A protein surface that combines an exposed strand edge, hydrophobic side chains and positive charges poses a mixed chemical problem. A binder must satisfy backbone hydrogen bonds, cover the nonpolar surface and accommodate the charges in a single geometry. The target here, an ASCH domain-containing protein from an unclassified Bradyrhizobium, presents such a site to a 90-residue minibinder.

Target sequence: MICGAWHHRQSSYKPQDYPTMKVKGISIRQPYAWLVVSGLKPIENRSQNTRHRGRLLILASQKMHVHSVREVSRRYGVEIPTLLPMAGIIGEVELVDVVTSSRSKWFEGPFGLVLENARIWPKLVPYNGKLGLFDVEL

Starting binder: GKAVYIFVDKPPEIAMELIAKILQQKFDKLGDKVKDIKEIELKPMYRLKGGKLVKVADIIVRMANDNEETFKKLVEILKNMGLKIEELNE

This is the structural model for those sequences.
Amino acid sequence: MICGAWHHRQSSYKPQDYPTMKVKGISIRQPYAWLVVSGLKPIENRSQNTRHRGRLLILASQKMHVHSVREVSRRYGVEIPTLLPMAGIIGEVELVDVVTSSRSKWFEGPFGLVLENARIWPKLVPYNGKLGLFDVEL
Amino acid sequence: GKAVYIFVDKPPEIAMELIAKILQQKFDKLGDKVKDIKEIELKPMYRLKGGKLVKVADIIVRMANDNEETFKKLVEILKNMGLKIEELNE
Repeated sequence: MICGAWHHRQSSYKPQDYPTMKVKGISIRQPYAWLVVSGLKPIENRSQNTRHRGRLLILASQKMHVHSVREVSRRYGVEIPTLLPMAGIIGEVELVDVVTSSRSKWFEGPFGLVLENARIWPKLVPYNGKLGLFDVEL
Repeated sequence: GKAVYIFVDKPPEIAMELIAKILQQKFDKLGDKVKDIKEIELKPMYRLKGGKLVKVADIIVRMANDNEETFKKLVEILKNMGLKIEELNE
């Protein structure tokens, strides 16, 4: 039989399943998520400690604090964009330390996650957030 | 607590733009009463349209307290924007 030089490899040509990459993320309400990924807010306050260090994805939650937009802009002298992305990953930071005290105006405690190397992603990646730190599959 | 559900029924990106418009252009009419508004939520979902599931989003505005004057004014503002709304008590 002539094994037809038929095109089964084209019809079966689909991406293979890849190992998923898991990166820690946290969900933050706007406008604070933007302040974090813009590098203006280098401390994120949490009720629980974490041993995680390194890459941390910042998810803007589905909810936004209304009063805080105007109050934060006035209180800290920052300009906040009128269009704030919501319900997805908006950028990332590096979690370098967790402190229980700080002179930073952004520290409220009880745990302050110290953030560096903030980077805004060029496009919102829709993603459902969870409480605390959670694994995000990229 | 009291809330207003806004039926946007548009892609989430359009609903985000509407949130920005409400915050910047309309909540200024509330002045100090904006403190009585707790949060705005983007509510993504899938709806069946023409036999297809289409991703859309609606909006929920939640009050921080039970100030009826602010709530009535919020409802009036949203209705004057031509938005289809439903009052909730959660």

Nothing here has been assayed; all structures and effects on binding are a model's predictions.

In the starting complex, binder strand 2 pairs with the target backbone: Lys38, Ile40 and Leu42 hydrogen-bond to target Val66, Met64 and Gln62, respectively. Binder helix 1 lies against target Val66, Thr82, Leu83 and Met86. Each candidate changes the parent sequence, meaning the best binder so far, and is compared with it.

## Candidate 1: I19Y

I19Y is predicted to destabilize the complex severely. Ile19, in binder helix 1, rests against target Met86, a good match of nonpolar side chains. A larger ring with a polar hydroxyl may not fit there, although the model finds no reliable binding geometry in which to check this. Ile19 stays.

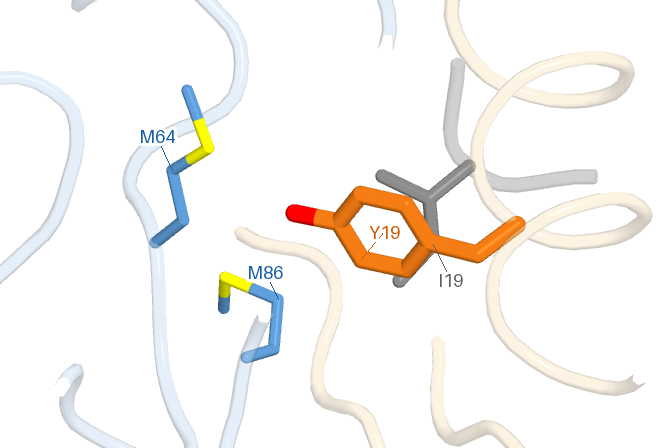
I19Y beside target Met64 and Met86, with the old side chain gray, the new one orange and target residues blue. Dashes in these pictures mark polar contacts in a single prediction; only those that persist from model to model count as bonds in the text.

## Candidate 2: E41K and R62K

Together, E41K and R62K rank far lower. Binder Glu41, in strand 2, hydrogen-bonds to target Gln62 and lies against target Lys63, whose charge is also near Arg62 of binder strand 3. The candidate cannot be placed with confidence. Plausibly, Lys41 adds repulsion while Lys62 relieves none, but their effects cannot be separated. Neither is kept.

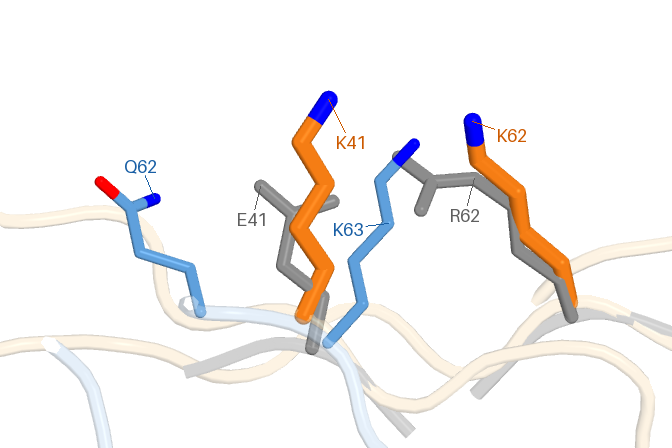
E41K and R62K overlaid on the parent's pose, near target Gln62 and Lys63.

## Candidate 3: E41Y

E41Y alone is computed to be strongly unfavorable and is discarded. Tyrosine removes the carboxylate beside target Gln62 and Lys63, and the binding mode becomes uncertain. Since no positive charge is added, losing glutamate may be costly in itself, though the ring's bulk could also matter.

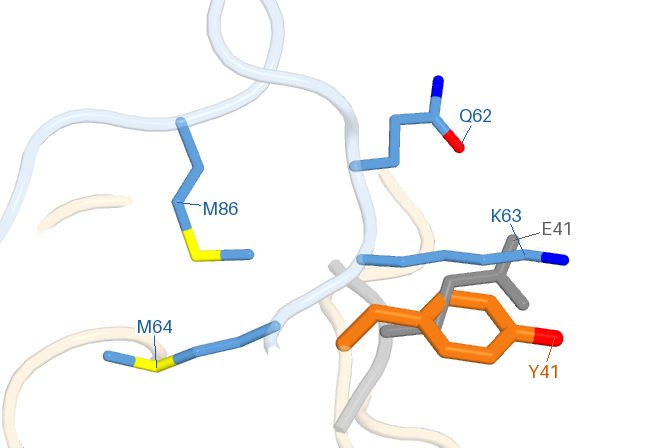
E41Y with target Gln62, Lys63, Met64 and Met86.

## Candidate 4: K43S

K43S is expected to hurt. Lys43, in binder strand 2, only grazes target Gln62, and serine makes no persistent contact. So small a difference at the interface does not explain the result. The parent sequence stands.

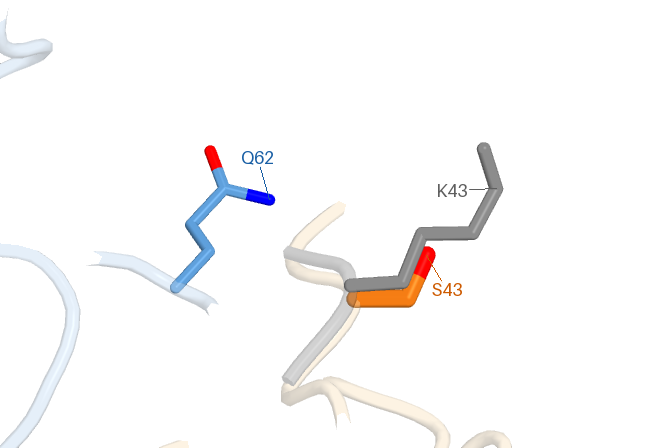
K43S near target Gln62.

## Candidate 5: D28Q and K38L

The pair D28Q and K38L is predicted to diminish binding sharply and is dropped. Asp28 of binder helix 1 forms a salt bridge with target Arg70, which neutral glutamine cannot reproduce. Binder Lys38 bonds to target Val66 through its backbone, as leucine could in principle. With no dependable structure, either change may be responsible.

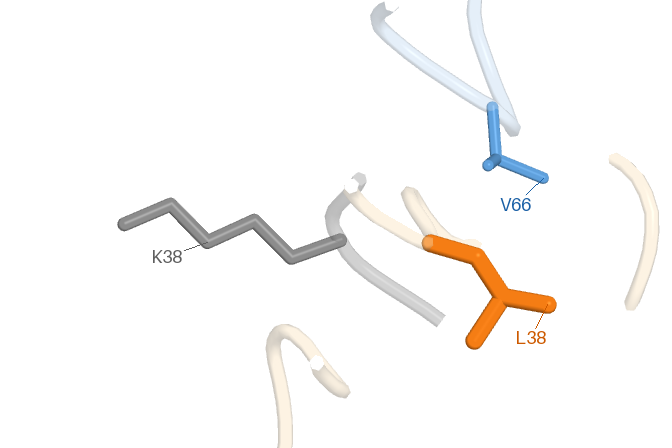
K38L superimposed on the parent's pose beside target Val66.

## Candidate 6: D28Q and L42Y

With D28Q and L42Y, the binder ranks far below the parent sequence, which is retained. The charge facing target Arg70 is again removed, while binder Leu42, which nestles against target Met86, becomes a bulky aromatic. Crowding could disturb its backbone bonds to target Gln62, but the docking is unresolved and neither change is tested alone.

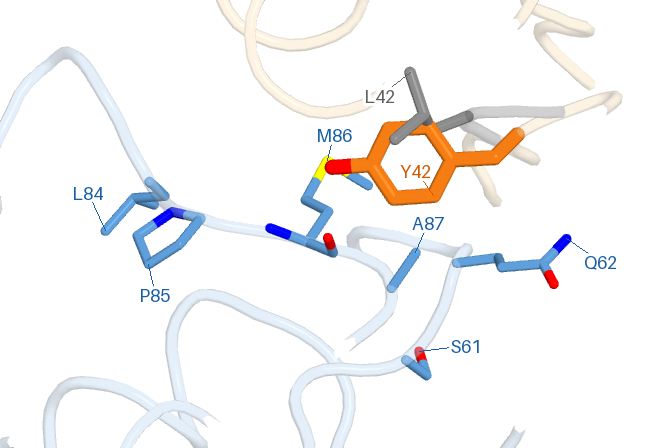
L42Y overlaid on the parent's pose, among target residues including Gln62, Met86 and Ala87.

## Candidate 7: K38E and P44I

Combining K38E with P44I is predicted to stabilize the complex. Both strand 2 positions keep their roles: Glu38 bonds to the backbone of target Val66, and Ile44 leans on target Gln62. Elsewhere, binder Met16 gains contact with target Met86, while binder Glu41 stops packing against Gln62.

Glutamate may suit this positively charged region better than lysine, and isoleucine generally suits a strand better than proline. Either could account for the gain, and both enter the parent sequence.

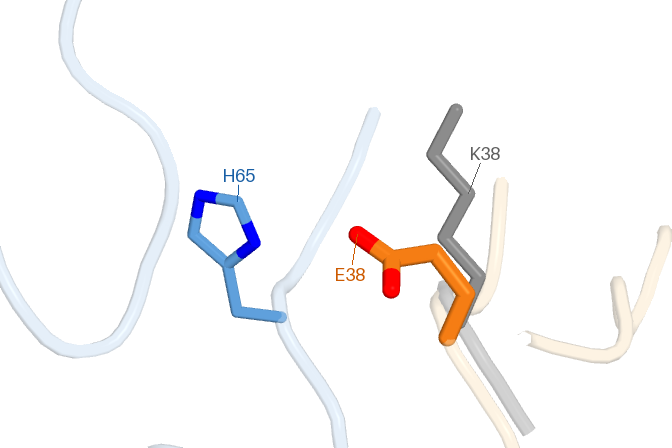
K38E near target His65.

## Candidate 8: L42I

L42I is computed to be unfavorable. Isoleucine preserves the backbone bonds to target Gln62 and the contact with target Met86, and even adds packing against Gln62, so the contacts offer no clear cause. Branching next to the backbone may fit less comfortably here. Leucine remains.

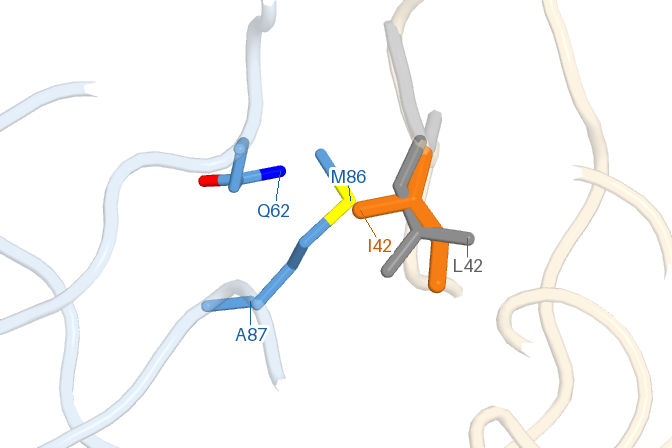
L42I with target Gln62, Met86 and Ala87.

## Candidate 9: E17K

E17K is expected to help and is carried forward. This helix 1 position only brushes target Leu83, whether as glutamate or lysine, although binder Leu23 now meets target Met64. The charge reversal creates no salt bridge to the target, so the benefit may be indirect, perhaps a small adjustment of the helix.

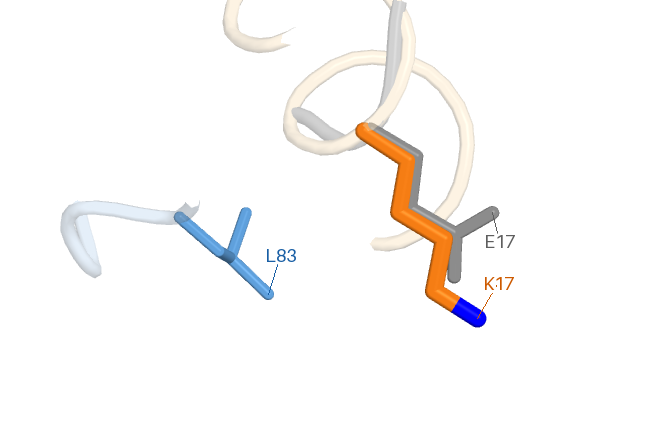
E17K beside target Leu83.

## Candidate 10: E39W

E39W is predicted to destabilize the complex greatly. Glu39, in binder strand 2, forms salt bridges with target Arg29 and Lys63 and also lies along the Lys63 side chain. Tryptophan offers more surface but no charge, and no convincing complex emerges. Charge pairing probably matters more than size here, and Glu39 stays.

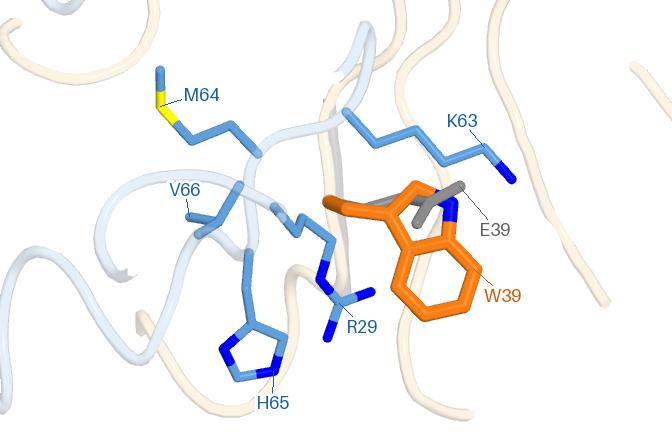
E39W superimposed on the parent's pose, with target Arg29 and Lys63 through Val66.

## Candidate 11: K26I and G50D

The candidate bearing K26I and G50D ranks higher. Neither original residue has a lasting contact with the target. Ile26, in binder helix 1, now lightly touches target Val66, while Asp50, in a binder loop, remains unengaged. Binder Lys17 settles against target Leu83, and binder Leu23 trades target Met64 for Val69.

A more nonpolar helix face may sit better on this hydrophobic patch, but the loop change could contribute too. Both are adopted.

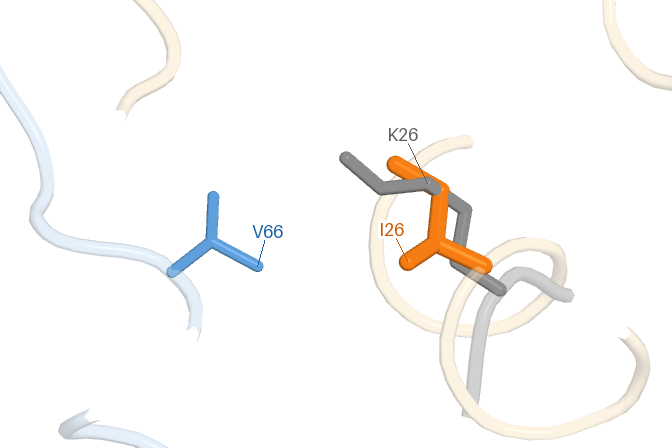
K26I near target Val66.

## Candidate 12: K35E and I44A

K35E with I44A is expected to hurt badly, and the pair is set aside. Lys35, in binder helix 2, has only marginal contact with target His67, whereas binder Ile44 rests on target Gln62. Alanine would offer less packing and a weaker strand preference. This remains conjecture, because the charge reversal accompanies it and the binder's placement is uncertain.

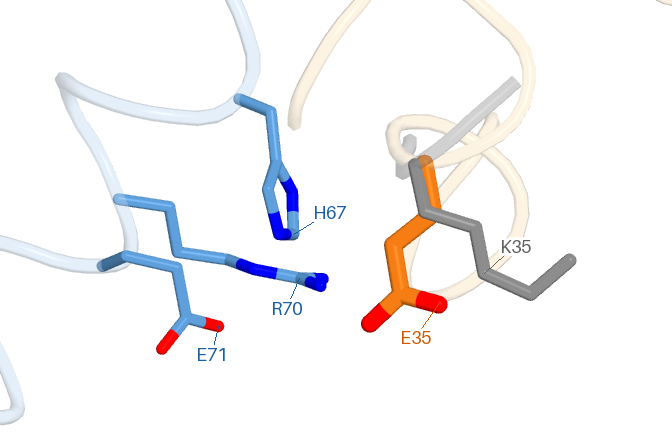
K35E overlaid on the parent's pose, with target His67, Arg70 and Glu71.

## Candidate 13: F27R and K55R

F27R and K55R together are predicted to diminish binding. In the parent sequence, Phe27 of helix 1 covers target Val69 and Arg70; arginine scarcely reaches Val69. Position 55, in binder strand 3, remains peripheral, skimming target Pro126 and now Ala87. Binder Leu23 also loses Val69, and a salt bridge that binder Glu38 makes with target Arg29 in the current parent disappears.

Placing a positive charge where a ring meets Arg70 is a likely, though unisolated, cause. Neither change is kept.

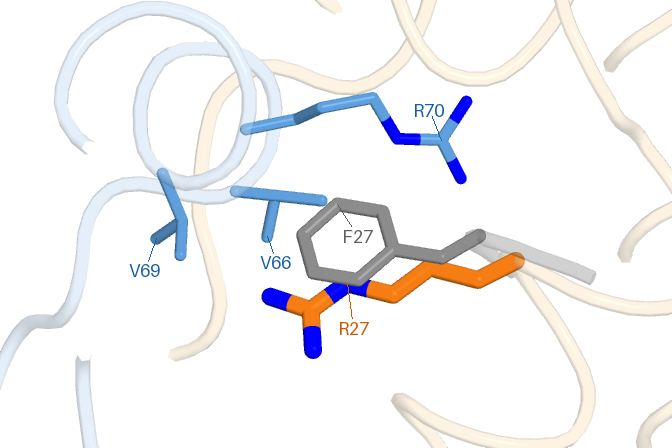
F27R with target Val66, Val69 and Arg70.

## Candidate 14: E38Y

E38Y is computed to be highly unfavorable. Binder Glu38 provides both the salt bridge to target Arg29 and a backbone bond to target Val66, and tyrosine maintains neither. The losses extend to binder helix 1, where Met16, Lys17 and Ala20 release target Leu124, Leu83 and Thr82, respectively. This suggests that position 38 influences how the whole binder sits, and glutamate is retained.

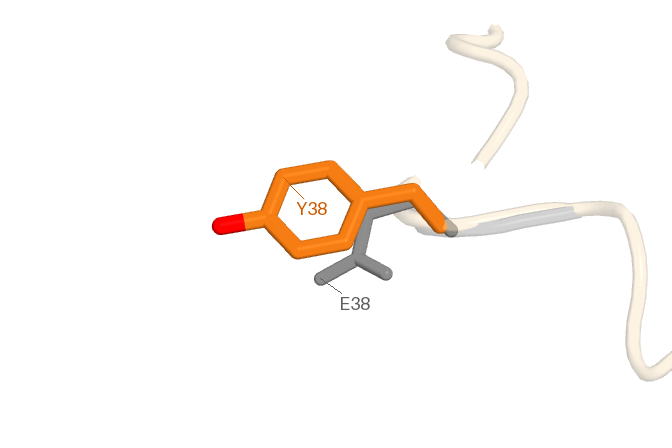
E38Y, with the parent binder overlaid on the new pose and no target residue close enough to draw.

## Candidate 15: E38L and I40L

The combination of E38L and I40L ranks far lower and is rejected. Leucine at 38 cannot pair with the charge of target Arg29. Binder Ile40 bonds to the backbone of target Met64 and fits against target Val66, a fit that leucine's different branching may upset. The model gives no trustworthy arrangement, and the two effects remain entangled.

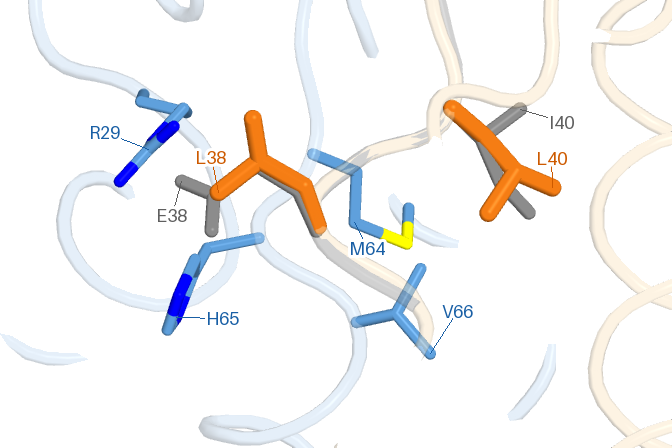
E38L and I40L superimposed on the parent's pose, with target Arg29, Met64, His65 and Val66.

## Candidate 16: I40V and L42N

I40V plus L42N is predicted to diminish binding greatly, so neither is adopted. Binder Val40 retains the contacts with target Met64 and Val66. Binder Asn42 still pairs with the backbone of target Gln62 and touches Met86, but some hydrogen bonding to Gln62 is lost. Binder Met16, Lys17 and Leu23 also lose their packing with target Met86, Leu83 and Val69, respectively. A smaller side chain at 40 and a polar one at 42 probably support the hydrophobic interface poorly, in unknown proportions.

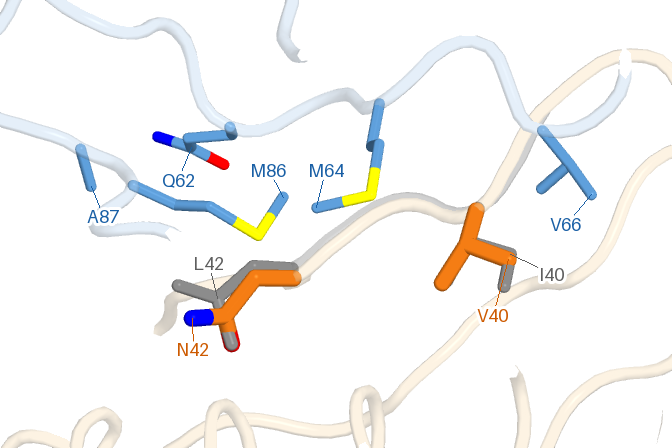
I40V and L42N with target Gln62, Met64, Val66, Met86 and Ala87.

## Reading the interface

The best design is candidate 11, which carries E17K, K26I, K38E, P44I and G50D. It ranks far higher than the starting binder, and its interface is predicted with confidence.

Final binder: GKAVYIFVDKPPEIAMKLIAKILQQIFDKLGDKVKDIEEIELKIMYRLKDGKLVKVADIIVRMANDNEETFKKLVEILKNMGLKIEELNE

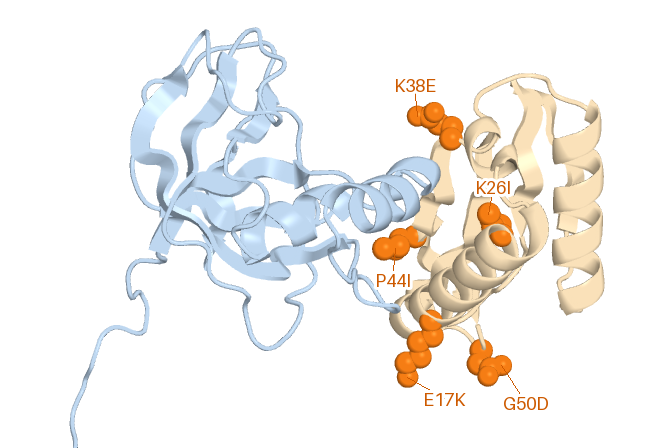
The final complex, with the target pale blue, the binder pale orange and side chains that differ from the start as orange spheres.

The predictions favor a binder strand that pairs with target Gln62, Met64 and Val66 and carries two kinds of side chain. Glutamates at binder positions 38, 39 and 41 complement the positive region around target Arg29 and Lys63. Aliphatic Ile40, Leu42 and Ile44 supply packing against target Val66, Met86 and Gln62, respectively.

They also favor a nonpolar face on binder helix 1, with Met16, Ile19 and Ala20 over the target loop around Leu83 and Met86, and Leu23 and Phe27 against the target helix around Val69. Binder Lys17 is preferred to glutamate, while Ile26 and Asp50 are supported only as a pair.

The changes to avoid, by these predictions, are aromatic replacements for Ile19 or the strand glutamates, and reshaping of Leu42, even to its isomer. Paired changes also argue, less directly, against positive charge at binder positions 27 and 41 and against smaller side chains at 40 and 44.